Molecular recognition at the surface of a DUF488 family protein

A surface that mixes arginine and lysine with exposed aromatic and aliphatic groups sets a binder a problem of placement. Charged groups give up water reluctantly, while nonpolar groups gain from burial only where shapes match. Such a site occurs on a DUF488 family protein from Actinomycetota, approached here with a helical minibinder of 80 residues. All structures and binding effects described below are computed, and none has been measured.

Target sequence: MTARVGYRRIYESATPQDGKRVLVDRLWPRGVSKEKAGLDAWLRDVAPSADLRRWYHHDPRRYDEFRRRYFAELEDSDHEAALERLRDLAARAKVTLLTATKDVDHSEAAALAEWLDGS

Starting binder: RRRRATRAERRRQMRRFRRRFRRAFPRELRRRGVSLSDEIDADLVFEDVFEELLAQEEFEGLIEDDIVELETELRDEFLQ

Predicted starting complex, target first:
Amino acid sequence: MTARVGYRRIYESATPQDGKRVLVDRLWPRGVSKEKAGLDAWLRDVAPSADLRRWYHHDPRRYDEFRRRYFAELEDSDHEAALERLRDLAARAKVTLLTATKDVDHSEAAALAEWLDGS
Amino acid sequence: RRRRATRAERRRQMRRFRRRFRRAFPRELRRRGVSLSDEIDADLVFEDVFEELLAQEEFEGLIEDDIVELETELRDEFLQ
Repeated sequence: MTARVGYRRIYESATPQDGKRVLVDRLWPRGVSKEKAGLDAWLRDVAPSADLRRWYHHDPRRYDEFRRRYFAELEDSDHEAALERLRDLAARAKVTLLTATKDVDHSEAAALAEWLDGS
Repeated sequence: RRRRATRAERRRQMRRFRRRFRRAFPRELRRRGVSLSDEIDADLVFEDVFEELLAQEEFEGLIEDDIVELETELRDEFLQ
């Protein structure tokens, strides 16, 4: 894979290969101090809406529909400033999106990485 | 256009936020029938209450460091 945007759980140890470390969860992860997180940015405004997060409820059977709805939200102006900042980071370096979600492959970070790769 | 809150003002807003959250979160858990042992559901209730409070006009002056502090403290208090 040659994508400039990857994704990982925030609880995995940071590595130099992460590049810019960007937290994309709406809320701060449990048990992580700001110092220990080692973040370059926290882009909470890129996260899915509260209504969409509540509907999804981390149910992997809903992931395909979650993706479609989240991609639609990313087209709205509400996310524009956060997306602009994220694209600027990705243009200059590898970016790793971070999330507390256990099932990282069915997370908002995975969907966002896919959206950025297809853009 | 809006004047930035001073540190003292933000400290008072944080105290008020904590007080309201401590009342609202247990009430909302009861209203939805959610146990703290249902970690996913409890996290969603936490998020809903936290975000609803944070959206109130009186808390607009809180900055990122304040929000991280509030979330960390309140999660530790209720969910850990």

The starting binder has no reliable predicted placement on the target. It serves as the initial baseline, the best design so far, from which each mutant is made and against which it is judged.

In our computational screen, E47R is predicted to weaken binding. The mutation reverses a charge in the binder's second helix. Neither version adopts a dependable pose, so contacts cannot explain the result, although added positive charge is plausibly unwelcome near an arginine-rich surface. Glu47 stays.

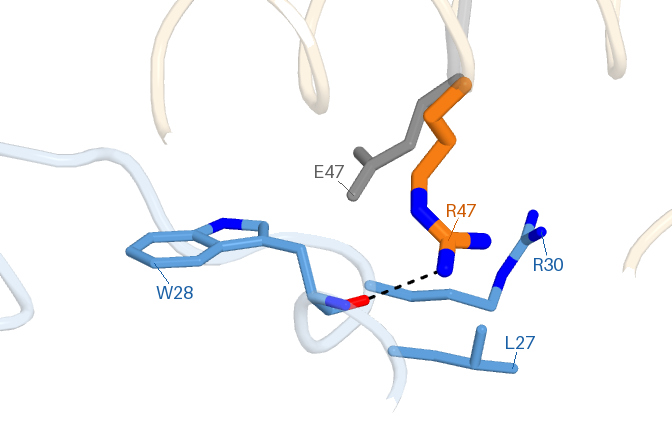
E47R near target Leu27, Trp28 and Arg30, with the old binder laid onto the new pose; in the close-ups the old side chain is gray, the new one orange and the target's residues blue. These views use one predicted model apiece and draw its polar contacts as dashes; the text counts only contacts that most of the models share.

The predicted consequence of I40L/I67L is stronger binding. A well-defined complex now appears, in which Leu40 of the binder's second helix rests on target His57, and Leu67 of the third helix lies against target Trp42 and Arg44. Leucine branches farther from the backbone than isoleucine and is more comfortable in a helix, which may improve the fit. The gain cannot be assigned to either mutation alone. Both enter the baseline.

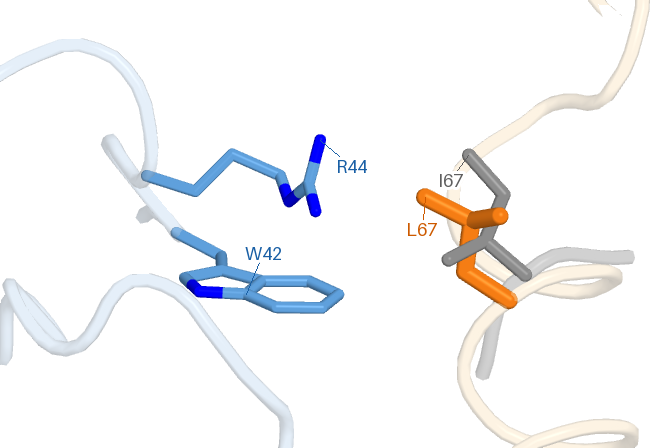
I67L beside target Trp42 and Arg44.

Carrying L44Y, the binder is expected to bind about as well as the baseline. Leu44, in the second helix, touches target His57, and tyrosine does the same. The position seems to have room for a ring but no particular use for one. Leu44 is retained.

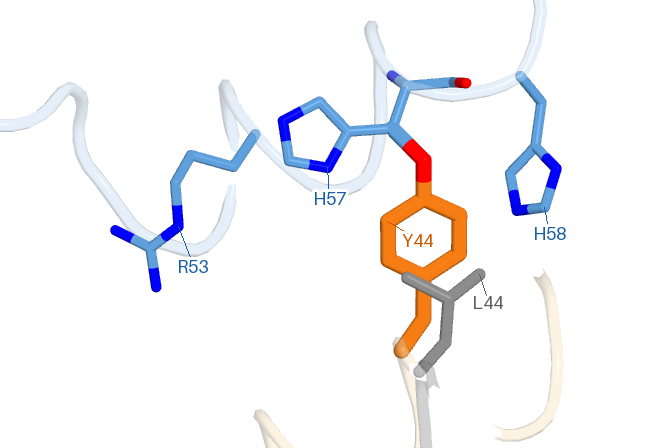
L44Y with target Arg53, His57 and His58.

The calculations predict that L67W greatly weakens binding. Binder Leu67 fits against target Trp42 and Arg44, whereas the tryptophan mutant has no trustworthy pose. The rigid indole is probably too bulky for this space, and the baseline keeps leucine.

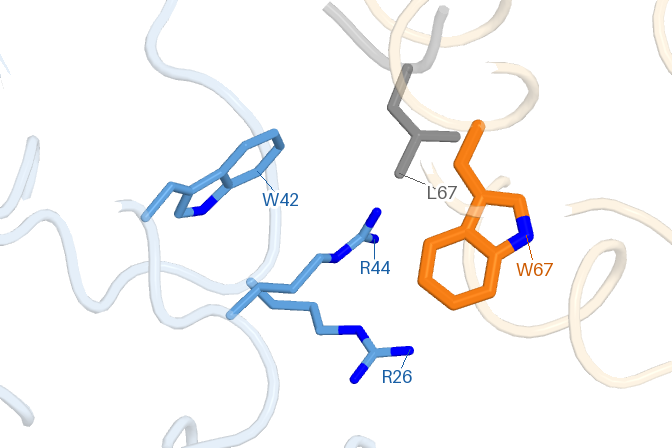
L67W with target Arg26, Trp42 and Arg44.

The modelled consequence of E51Q is much weaker binding. From the binder's second helix, Glu51 forms salt bridges with target Arg26 and Arg44. Glutamine has nearly the same shape and can still make hydrogen bonds, but it is neutral, and the complex is no longer well defined. This points to the negative charge as the essential feature. Glu51 stays.

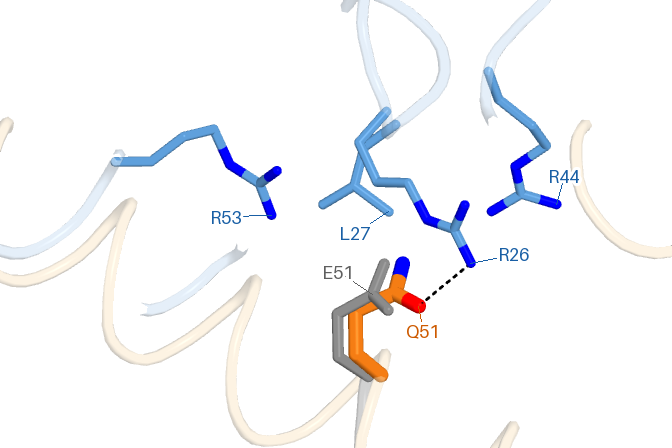
E51Q with target Arg26, Leu27, Arg44 and Arg53.

With E64Y, the binder is predicted to bind far worse than the baseline. Glu64, in the third helix, pairs with target Lys34 while lying against target Trp42. Tyrosine removes the charge and adds bulk, and no convincing pose remains. Either change could be responsible, and the mutation is set aside.

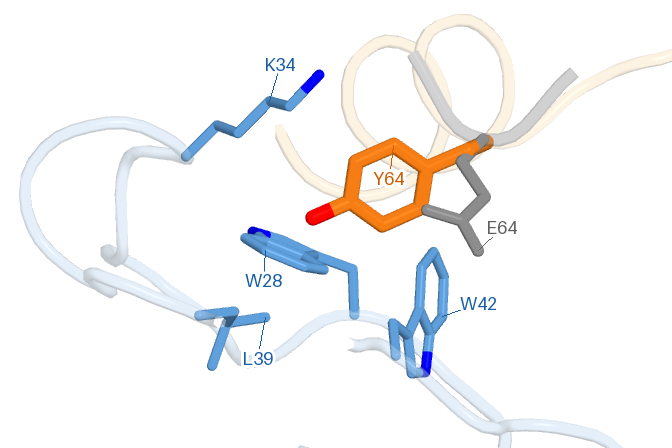
E64Y with target Trp28, Lys34, Leu39 and Trp42.

In the screen, E51D is predicted to leave binding essentially unchanged. Aspartate is a methylene shorter than glutamate, yet it preserves the salt bridges to target Arg26 and Arg44, perhaps because these long side chains can adjust. Taken with the glutamine mutant, this suggests that charge matters more than reach at binder position 51. With no gain, the baseline keeps glutamate.

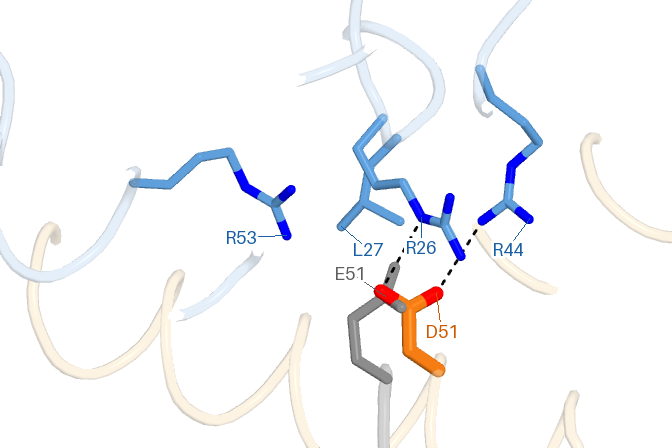
E51D with target Arg26, Leu27, Arg44 and Arg53.

The computed consequence of E64R is a large loss of binding. A cation replaces the binder carboxylate that paired with target Lys34, and the placement becomes uncertain. Arginine can stack on a tryptophan, but any such benefit from target Trp42 is presumably outweighed by turning attraction into repulsion. Glu64 remains.

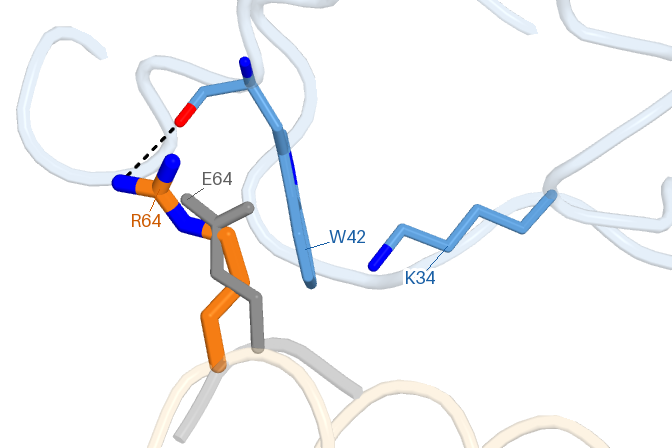
E64R beside target Lys34 and Trp42.

Carrying L67V, the binder is expected to bind worse than the baseline, and it lacks a reliable pose. Valine is shorter than leucine and less suited to a helix, so it may fail to reach target Trp42 and Arg44. Since tryptophan also fares poorly, the position appears to select for size and shape. Leu67 is kept.

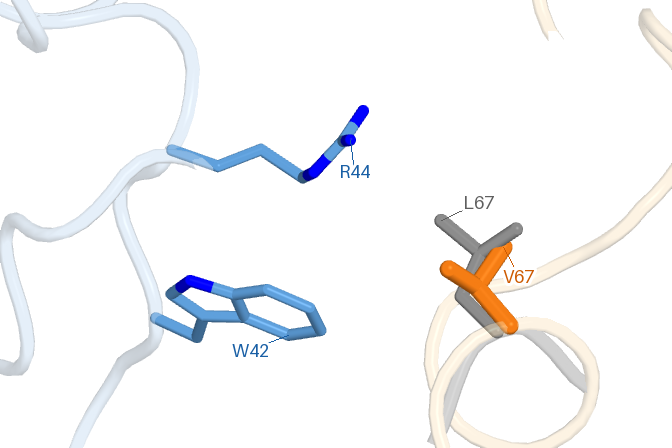
L67V near target Trp42 and Arg44, with the mutant laid onto the earlier design's pose.

Our screen predicts that E71I greatly strengthens binding. Glu71, in the binder's third helix, lies on target Leu27 and Trp28 and hydrogen-bonds to the backbone of Trp28. Isoleucine gives up that bond and keeps the packing. The likely explanation is that a carboxylate pressed against nonpolar groups costs more in lost hydration than the hydrogen bond repays, while a hydrocarbon benefits from the same burial. Ile71 joins the baseline.

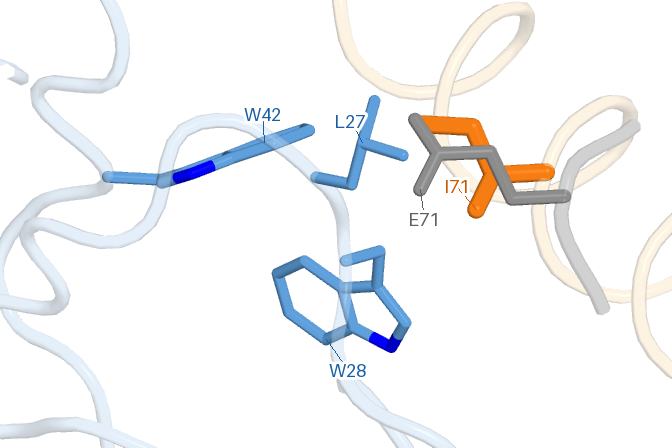
E71I with target Leu27, Trp28 and Trp42.

The predicted consequence of D48Y/I71R is far weaker binding. In the baseline, Asp48 of the second helix forms a salt bridge with target Arg54, and Ile71 covers target Leu27 and Trp28. The mutant, which has no dependable pose, both removes that acid and puts a charge on the nonpolar patch. Either could do harm, and their effects cannot be separated. Neither mutation is kept.

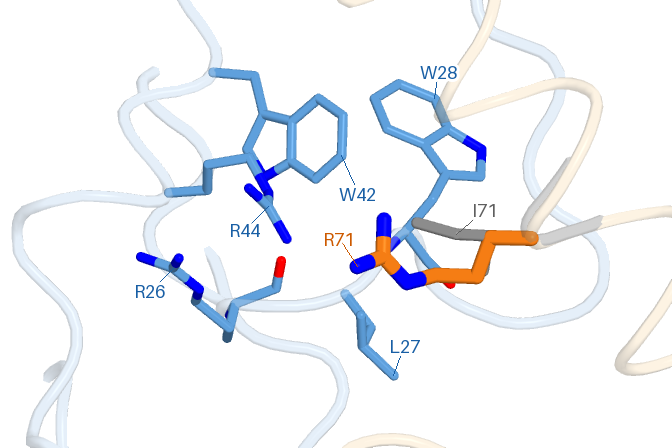
I71R near target Arg26, Leu27, Trp28, Trp42 and Arg44, with the mutant laid onto the earlier design's pose.

With I71F, the binder is modelled as binding much worse than the baseline. Phenylalanine still meets target Leu27 and Trp28 and also reaches Trp42, but the binder's Phe46 loses its contact with target Leu27. The larger ring may prop the binder away from the surface, so hydrophobicity alone seems insufficient here. Ile71 stays.

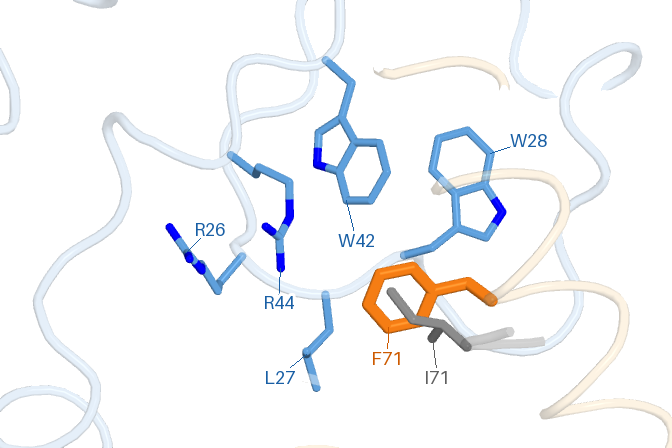
I71F with target Arg26, Leu27, Trp28, Trp42 and Arg44.

In the calculations, R75M leaves predicted binding about the same. Arg75, in the binder's third helix, lies along target Leu27 and Arg30 and hydrogen-bonds to the backbone of Trp28, but it also brings like charges together at Arg30. Methionine keeps the packing and sheds both the repulsion and the hydrogen bond, while binder Glu47 loses touch with target Leu27. The gains and losses may cancel. Arg75 is retained.

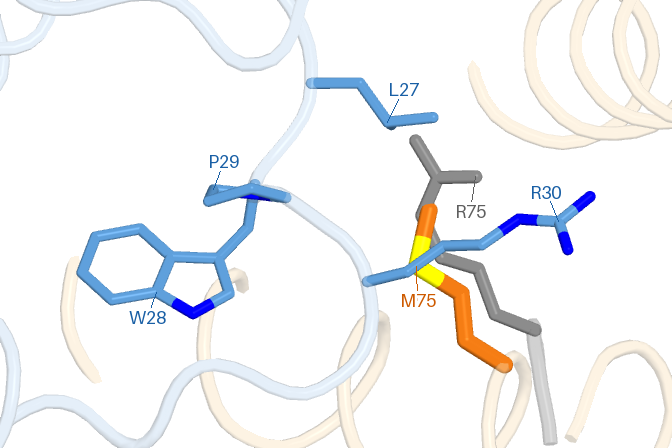
R75M with target Leu27, Trp28, Pro29 and Arg30.

The modelled consequence of E64M is weaker binding. Methionine preserves the contact with target Trp42 and adds one with Arg44, but it cannot form the salt bridge to Lys34. Tyrosine, arginine and methionine all lack the negative charge and all fall short, which suggests that this ion pair is worth more than extra packing. The binder keeps Glu64.

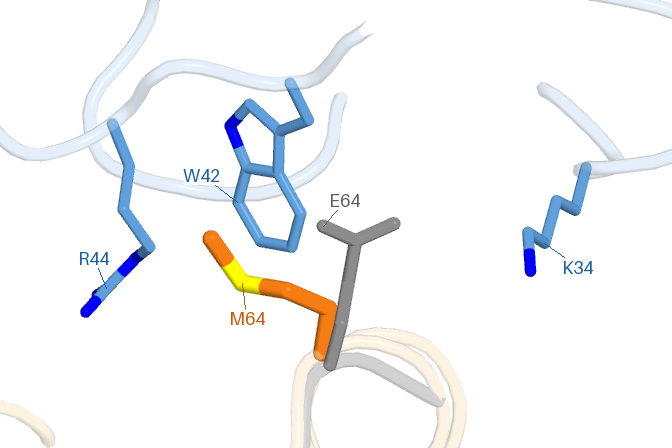
E64M with target Lys34, Trp42 and Arg44.

Carrying L67F, the binder is predicted to bind worse than the baseline. The ring stays on target Trp42 but loses leucine's contact with Arg44. A flat side chain apparently fits this space less well than a branched one of moderate size, and Leu67 remains.

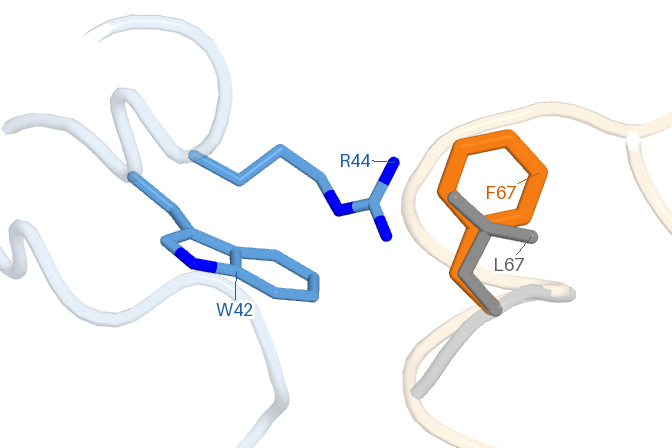
L67F beside target Trp42 and Arg44.

In our screen, E47Q/L67D is predicted to weaken binding greatly, and no credible pose survives. Binder Glu47 normally rests on target Leu27 and pairs with Arg53, and glutamine forfeits that salt bridge. Aspartate at binder position 67 puts a short, charged group where leucine covered target Trp42 and Arg44. Both changes are plausible liabilities, but their shares are unknown. The baseline is unchanged.

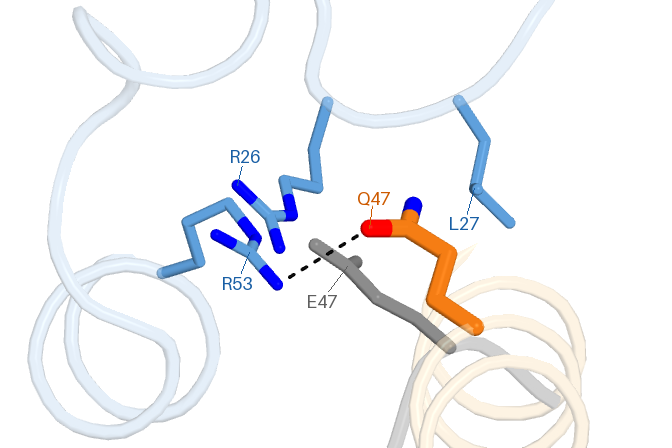
E47Q with target Arg26, Leu27 and Arg53.

The computed consequence of D43F is stronger binding. Asp43, in the binder's second helix, forms a salt bridge with target Arg30, whereas phenylalanine packs against target Leu27. An ion pair that is open to water often contributes little, and covering more of the leucine may well be worth more. Phe43 is carried forward.

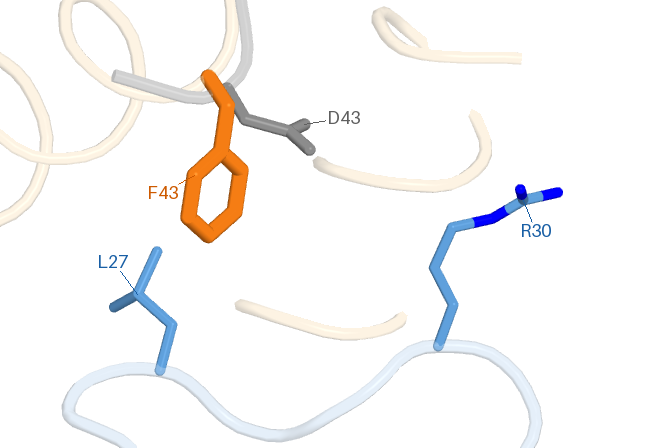
D43F beside target Leu27 and Arg30.

The best design overall is therefore I40L/D43F/I67L/E71I. It is predicted to bind far better than the starting binder, through a well-defined interface.

Final binder: RRRRATRAERRRQMRRFRRRFRRAFPRELRRRGVSLSDELDAFLVFEDVFEELLAQEEFEGLIEDDLVELITELRDEFLQ

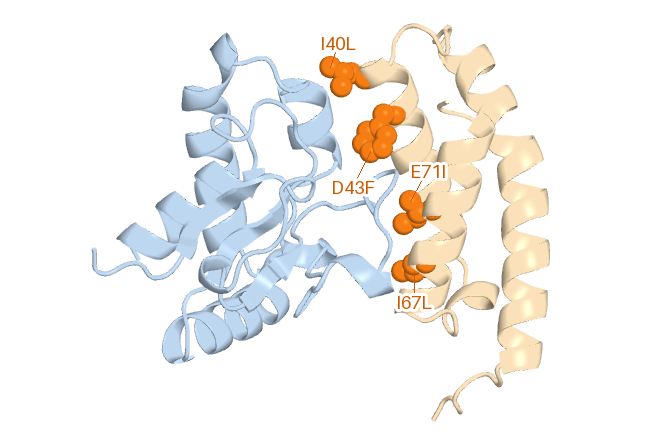
The whole final complex, with the target pale blue, the binder pale orange and the side chains that differ from the start as orange spheres.

For this target, the predictions favor closely fitted nonpolar side chains bordered by acids, presented on the binder's second and third helices. Binder Phe43, Phe46, Leu67, Val68 and Ile71 together cover target Leu27, Trp28 and Trp42. Of the residues tried, isoleucine is preferred at position 71, leucine at 67 and phenylalanine at 43. Binder Leu40 and Leu44 rest on target His57, and position 44 also accepts tyrosine.

Among the binder's charges, the predictions most clearly favor an acid of either length at position 51, facing target Arg26 and Arg44, and glutamate at 64, facing target Lys34. Binder Glu47 and Asp48 pair with target Arg53 and Arg54 respectively, though their individual worth is less certain. Binder Asp65 and Asp76 meet target Lys34 and Arg30 but are untested, and position 75 takes arginine or methionine about equally well.

The changes to avoid, according to the models, are loss of the negative charge at binder position 51 or 64, an aromatic ring at 67 or 71, a side chain as small as valine at 67, and a charge at 71. Despite the target's many arginines, an acid is favored only in certain places, and at positions 43 and 71 a nonpolar side chain of suitable shape is predicted to serve better.